# A minibinder interface on glycine cleavage system protein R

An arginine stood out on one helix of the target, glycine cleavage system protein R from Microbacterium, offering a positive charge and hydrogen bond donors beside a patch of valines. Much of the remaining site lay along strands rich in valine and threonine.

Target sequence: MTTLVLTVVGVDRAGIVSAVAEVISAHGGNWENSELAELAGTFAGVIQVDVGPSRADELRDALSVLEGLASIVVVTPGRSLQPRSELAVRVMGNDRVGIVREVTSALGERGVNVVRMTTQTQDAAMSGGRLFQAEIVAAVPADTPATEIVAALESIAADIQVEATVLQRE

The starting minibinder had 79 residues. Its first helix lay across the target's strands, its second approached the arginine, and its third met the edge of the site.

Starting binder sequence: DDDDDYFSKAVLFAHVVLAAAAQFKEEFGKPFDFNDKDNDDDFEIFLSLFKKYYYYYFGDDDDELYEFFLEQLKSLYNQ

Co-folded model of the target and the binder:
């Protein structure tokens, strides 16, 4: 199987999703996964599609004429065979420029994929200044314990606190 | 390895787009429309907001991830 990763942005979520689903079905693809969000009238996200190698080019060509696809990337199929667990991670700490890079780099060094991320910043009434919070759904290699991920993230800085929960759905 | 990074990069790109889009709507009362090719001024404003949020999230704006994100954004506008 060949995997396509589609990056999508637009303002008509129903229309974009319907058009993509129709093209995938017509060209023998399977919509395997997606993380789609909408904020302030803008829709953005990622769609993962699997397709037989002999039809991958025809599917990619058919998708490329749709509006709202920022990229269509073919990925190496070997990763899709590895068992993974999903981990819900909450990261809290003092807000600072580059904090998302620090978090995502620590995850990436361990082969962890970010499936979904939301962030927020709020005033810290007790300590002054601003607090950063990220809620991340991560796909973690099955042989990597959650305690290792927590330790890696907490090592970013002394003020970083991490909570992790293994997700049991699916 | 490197192929797994595309999904994560795309999720991060979407996150930055949504942050910029939310601020654009807050300032101008409507979502930014990538299909409105006659409004280069609005695109320049959106691009400025996108760069602001990228810098805030990632701290450095002269690397390969920044270039990847800008190419994604410009591709969308030029469709």
């Amino acid at each position: 199987m060949t995997t396509l990763v589609l990056t999508v942005v637009g303002v008509d979520r129903a229309g974009i999703v319907s058009a993509v689903a129709e093209v995938i079905s017509a060209h023998g693809g399977n919509w395997e996964n997606s993380e789609l969000a909408e904020l302030a009238g803008t829709f953005a996200g990622v769609i993962q599609v699997d397709v037989g190698p002999s039809r991958a080019d025809e599917l990619r060509d058919a998708l490329s004429v749709l509006e709202g696809l920022a990229s269509i990337v073919v990925v190496t199929p070997g990763r899709s065979l590895q068992p993974r667990s999903e981990l819900a991670v909450r990261v809290m700490g003092n807000d600072r420029v580059g904090i998302v890079r620090e978090v995502t780099s620590a995850l990436g060094e361990r082969g962890v994929n970010v499936v979904r991320m939301t962030t927020q910043t709020q005033d810290a009434a007790m300590s002054g200044g601003r607090l950063f919070q990220a809620e991340i759904v991560a796909a973690v290699p099955a042989d990597t314990p959650a305690t290792e991920i927590v330790a890696a993230l907490e090592s970013i800085a002394a003020d970083i606190q991490v909570e992790a929960t293994v997700l049991q759905r699916e | 390895d490197d192929d797994d990074d595309y999904f994560s990069k795309a999720v991060l790109f979407a996150h930055v787009v949504l942050a910029a889009a939310a601020q654009f709507k807050e300032e101008f009362g409507k979502p930014f429309d990538f299909n409105d090719k006659d409004n280069d001024d609005d695109f320049e404003i959106f691009l400025s907001l996108f760069k602001k949020y990228y810098y805030y999230y990632f701290g450095d704006d002269d690397d390969e991830l920044y270039e990847f994100f800008l190419e994604q954004l410009k591709s969308l506008y030029n469709q």

All complexes described here were computed models, so the contacts and binding outcomes were predictions rather than measurements. Each candidate carried a single edit to the best design so far and was compared with that design.

## Helix 1 and helix 2 at the margins of the site

The first candidate changed binder Asp4 to Thr. Near the start of helix 1, the aspartate had formed a salt bridge with target Arg84, rested against target Arg79 and Asn113, and hydrogen bonded to the latter through its backbone. Predicted binding was essentially unchanged, and Asp4 stayed. Threonine only grazed target Asn113, which suggested that the salt bridge contributed little, as is common for charge pairs exposed to water.

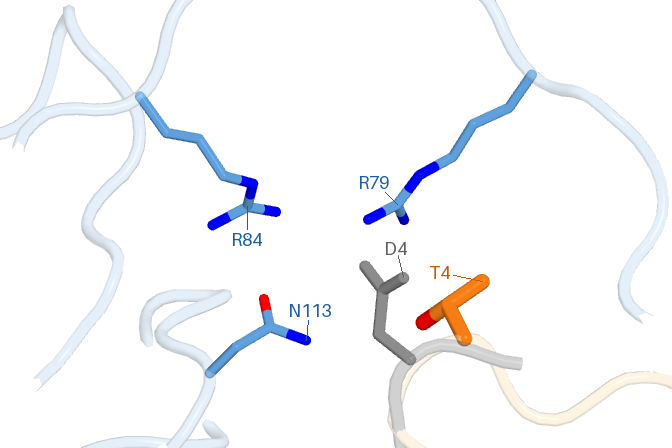
Binder Asp4 to Thr, with the old side chain in gray, the new one in orange, and target Arg79, Arg84 and Asn113 in blue. These views use one predicted model apiece and draw its polar contacts as dashes; only those that persist from model to model count as bonds in the text.

In helix 2, the edit of Tyr55 to Lys replaced a ring that had leaned on target Val97. This candidate ranked far worse and was set aside. No reliable complex emerged, so its contacts could not be read, but a flexible, charged side chain was probably a poor cover for the nonpolar valine.

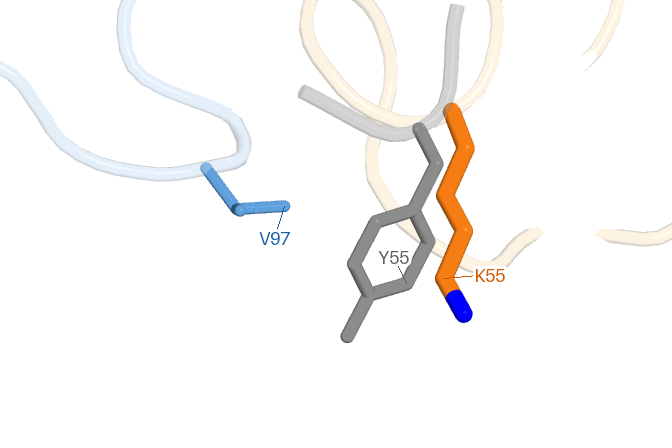
Binder Tyr55 to Lys, beside target Val97.

## Nonpolar contacts along the target's strands

Binder Leu12, in helix 1, had touched target Thr104 and Met117. The edit of Leu12 to Val was predicted to be tolerated, with no advantage, and leucine was retained. Valine still reached target Met117 and met target Val100 in place of Thr104. One nonpolar contact apparently compensated for another.

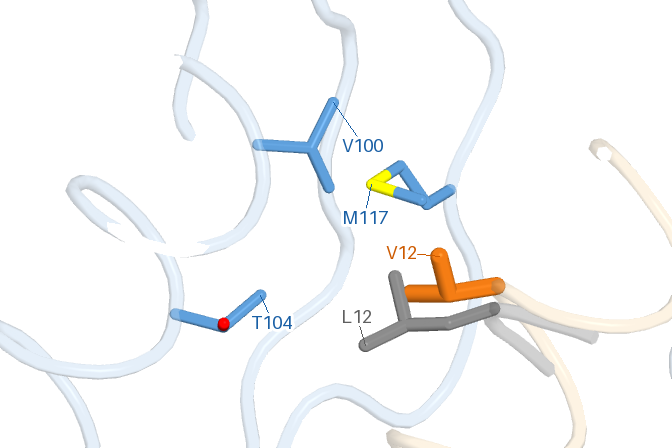
Binder Leu12 to Val, with target Val100, Thr104 and Met117.

The next candidate changed Phe34 to Leu in a binder loop, where the ring had rested on target Val9. It ranked about the same, so Phe34 remained. Leucine preserved the contact, suggesting that an aliphatic side chain could serve here as well as an aromatic one.

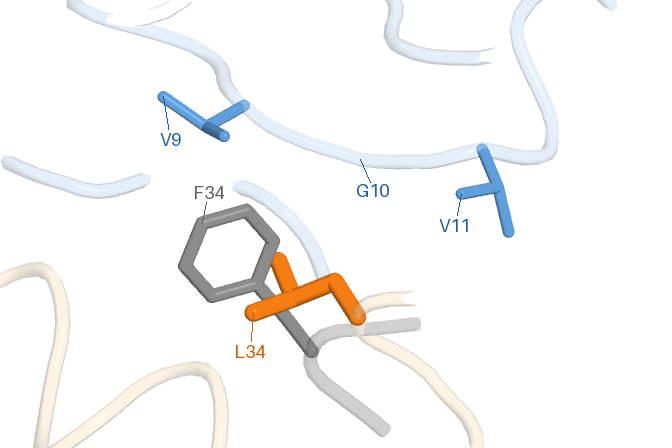
Binder Phe34 to Leu, near target Val9, Gly10 and Val11.

Back in helix 1, Tyr6 to Leu replaced a ring that had lain against target Val73 and Val75. The predicted loss was large, and the edit was dropped. The binder could not be placed on the target with confidence. Leucine, although hydrophobic, lacks both the flat face and the hydroxyl of tyrosine, and either might have mattered.

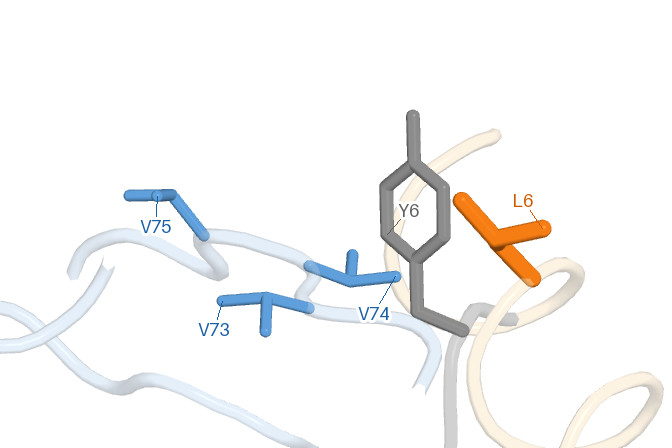
Binder Tyr6 to Leu, alongside target Val73, Val74 and Val75.

## Around target Arg101 and the neighboring strand

The edit of Tyr56 to Asn altered a helix 2 residue that had packed against target Asp95 and hydrogen bonded to target Asp95 and Thr121. Its backbone had also bonded to that of target Gly98. Predicted affinity was lower, and tyrosine was kept. Of this residue's contacts, only the backbone bond survived. Asparagine can form hydrogen bonds, but it was probably too short to reach the same partners.

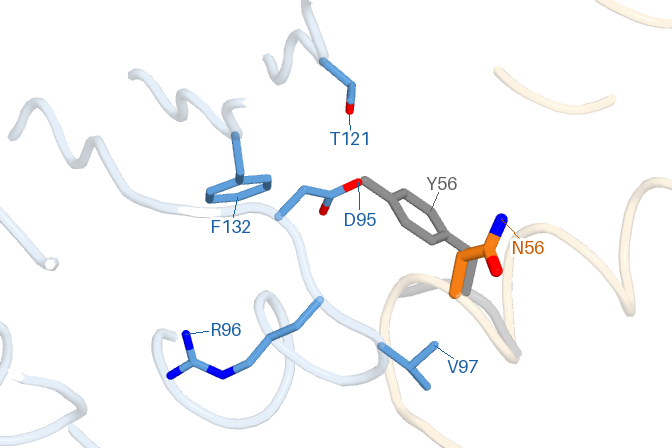
Binder Tyr56 to Asn, with target Asp95, Arg96, Val97, Thr121 and Phe132.

Nearby, binder Phe58 had covered target Val100 and Arg101 while its backbone hydrogen bonded to the arginine. Changing Phe58 to Glu was predicted to be severely damaging, and the candidate was discarded. It yielded no dependable binding arrangement. Although glutamate can pair with arginine, that possibility apparently could not replace a ring lying against the valine and the arginine's long side chain.

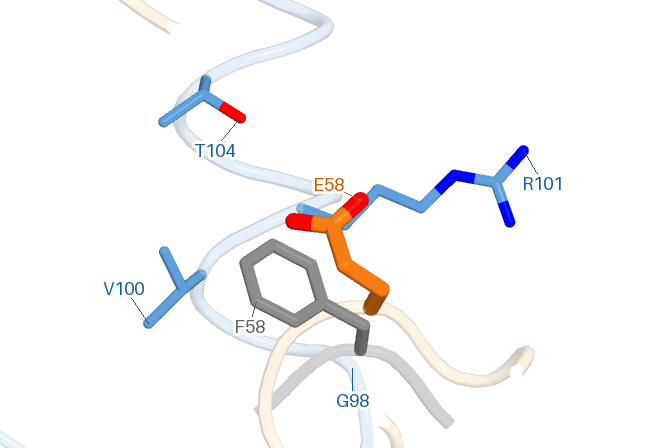
Binder Phe58 to Glu, near target Gly98, Val100, Arg101 and Thr104.

Another candidate changed His15 to Arg in helix 1. The histidine had fitted along target strand residues Met117, Thr118 and Thr119, with a hydrogen bond to Thr119. Predicted binding was reduced, so His15 stayed. Arginine found a hydrogen bond to the backbone of target Met117 but gave up the original contacts. The compact ring seemed to match this strand better than a long, flexible cation did.

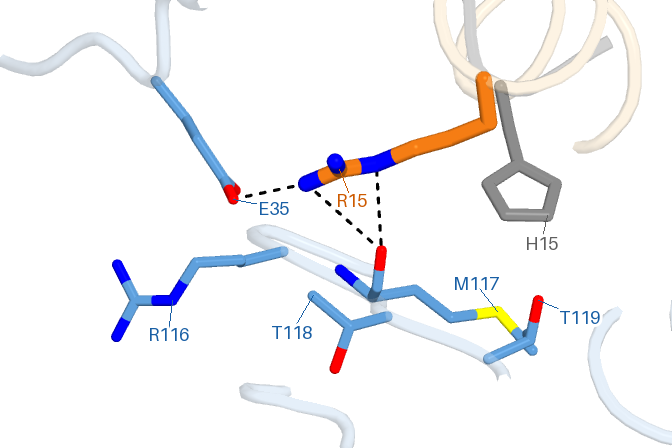
Binder His15 to Arg, with target Glu35, Arg116, Met117, Thr118 and Thr119.

## The face of helix 1 and the flanking target loops

The edit of Tyr6 to Phe removed only the hydroxyl from the binder ring that had contacted target Val73 and Val75. The candidate ranked worse and was not carried forward. Phenylalanine held both contacts and added target Val5, so its packing did not explain the loss. Taken with the larger predicted loss for leucine, the result suggested that both ring and hydroxyl contributed.

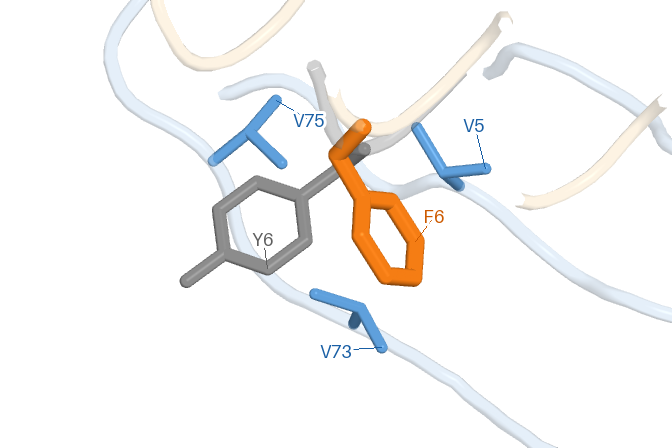
Binder Tyr6 to Phe, beside target Val5, Val73 and Val75.

One helical turn along, binder Ala10 had sat against target Thr7 and Val46. With Ala10 to Ile, predicted affinity was lower, and alanine remained. Isoleucine touched target Thr7 but no longer Val46. Its branched bulk may have been too great for a place where the helix ran close to the strands.

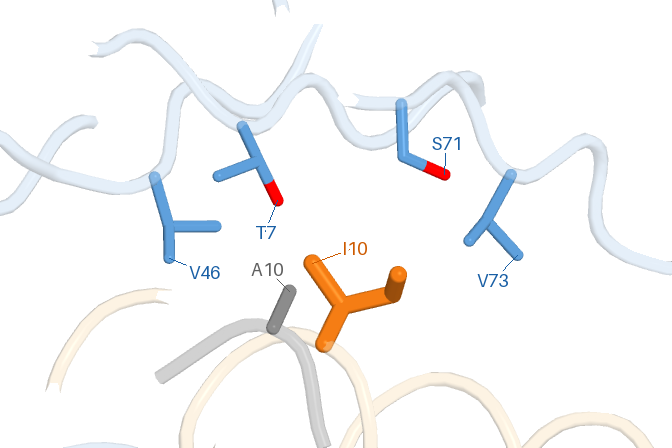
Binder Ala10 to Ile, with target Thr7, Val46, Ser71 and Val73.

Farther down helix 1, Ala22 to Met lengthened a side chain that had touched target Leu39. This brought a predicted loss, and the edit was left behind. Methionine added a contact with target Ala40, but others disappeared, including those of binder Val11 with target Val115 and binder Tyr56 with target Thr121. Accommodating it may have shifted the binder at a cost to distant contacts.

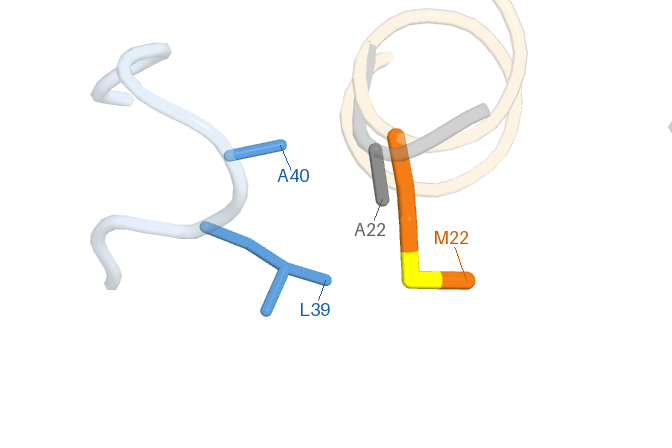
Binder Ala22 to Met, next to target Leu39 and Ala40.

In helix 2, Tyr56 to Gly removed the side chain that had engaged target Asp95 and Thr121. Predicted binding was sharply reduced, and Tyr56 again stayed. The modeled placement was too uncertain to interpret. Like asparagine, glycine lacked tyrosine's reach, and its flexibility may also have loosened the stretch of backbone that paired with target Gly98.

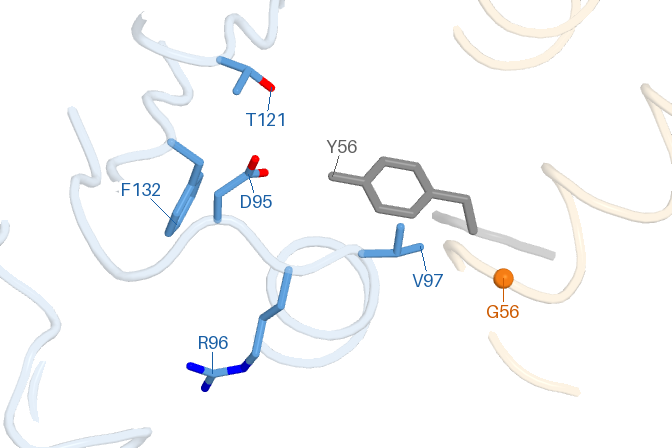
Binder Tyr56 to Gly, with target Asp95, Arg96, Val97, Thr121 and Phe132.

## The middle and amino terminus of helix 1

Binder Leu18 had spread across target Ala37, Leu39, Thr42 and Ala44. After the edit of Leu18 to Ala, predicted binding was about unchanged, and leucine was retained. Alanine touched only target Leu39, while binder Gln72 and Ser75 in helix 3 picked up contacts with target Ile72. Such rearrangement may have offset the missing bulk, or the leucine may have contributed less than its reach implied.

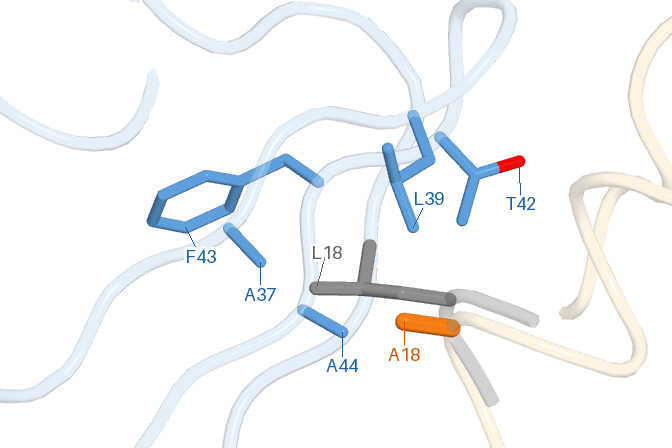
Binder Leu18 to Ala, among target Ala37, Leu39, Thr42, Phe43 and Ala44.

The edit of Ala14 to Val enlarged a binder side chain that had rested on target Ala44. Predicted affinity was much higher, and this candidate became the best design so far. Valine kept that contact and extended to target Gly45 and Val46, probably filling nonpolar space that alanine had left open. The backbone hydrogen bond from binder Asp4 to target Asn113 vanished, as it had in several poorer candidates, so its absence alone was unlikely to explain their rankings.

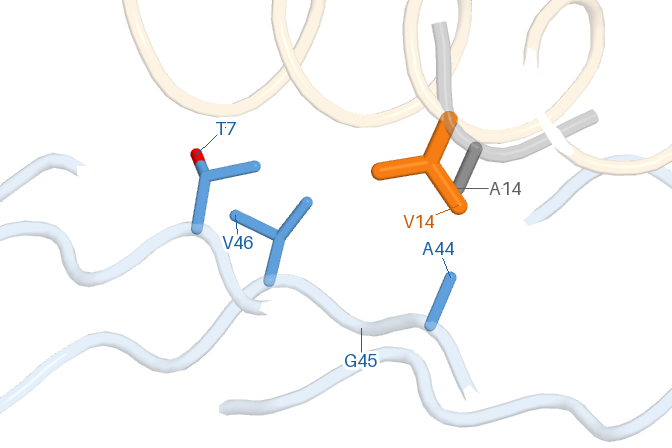
Binder Ala14 to Val, with target Thr7, Ala44, Gly45 and Val46.

With Val14 in place, the next candidate changed binder Asp3 to Tyr. The aspartate had contacted target Val75 and Thr76 in the starting design, but now only brushed target Asn113. The edit was predicted to be advantageous and was kept. Tyrosine nestled against target Thr3, Val5, Gln48, Thr76 and Arg79 and hydrogen bonded to target Asn33 and Gln48. A broad ring with a polar tip plausibly suited this mixed surface. Elsewhere, binder Asp4 regained its salt bridge with target Arg84, and binder Val14 lost contact with target Val46.

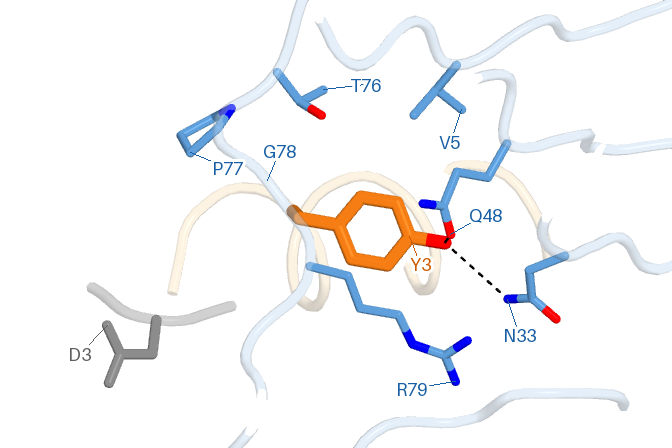
Binder Asp3 to Tyr, with the old binder laid onto the new pose, near target Val5, Asn33, Gln48, Thr76, Pro77, Gly78 and Arg79.

## The interface as a whole

The best design overall combined Ala14 to Val with Asp3 to Tyr. It ranked far better than the starting design, and its interface was modeled with confidence.

Final binder sequence: DDYDDYFSKAVLFVHVVLAAAAQFKEEFGKPFDFNDKDNDDDFEIFLSLFKKYYYYYFGDDDDELYEFFLEQLKSLYNQ

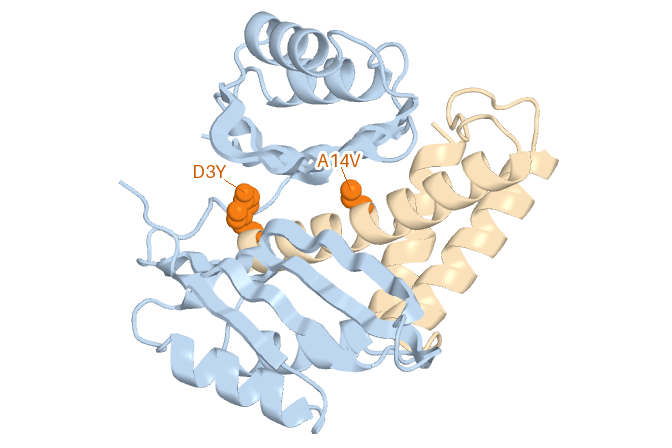
The whole final complex, with the target in pale blue, the binder in pale orange, and the side chains that differed from the start as orange spheres.

Along helix 1, the predictions favored side chains sized to the target's strands: alanine at binder position 10, valine at 14 over target Ala44, histidine at 15 beside target Thr119, and alanine at 22. They also favored tyrosine at binder positions 3 and 6, with the former supplying both packing and hydrogen bonds. In helix 2, they favored aromatic Tyr55, Tyr56 and Phe58 against the target segment from Asp95 to Arg101, where side chain packing accompanied backbone hydrogen bonds.

Binder positions 4, 12, 18 and 34 each tolerated the one smaller residue tried. The edits to avoid, according to the predictions, were those that put charged residues at 15, 55 or 58, added bulky ones at 10 or 22, or gave up the tyrosine at 6 or 56.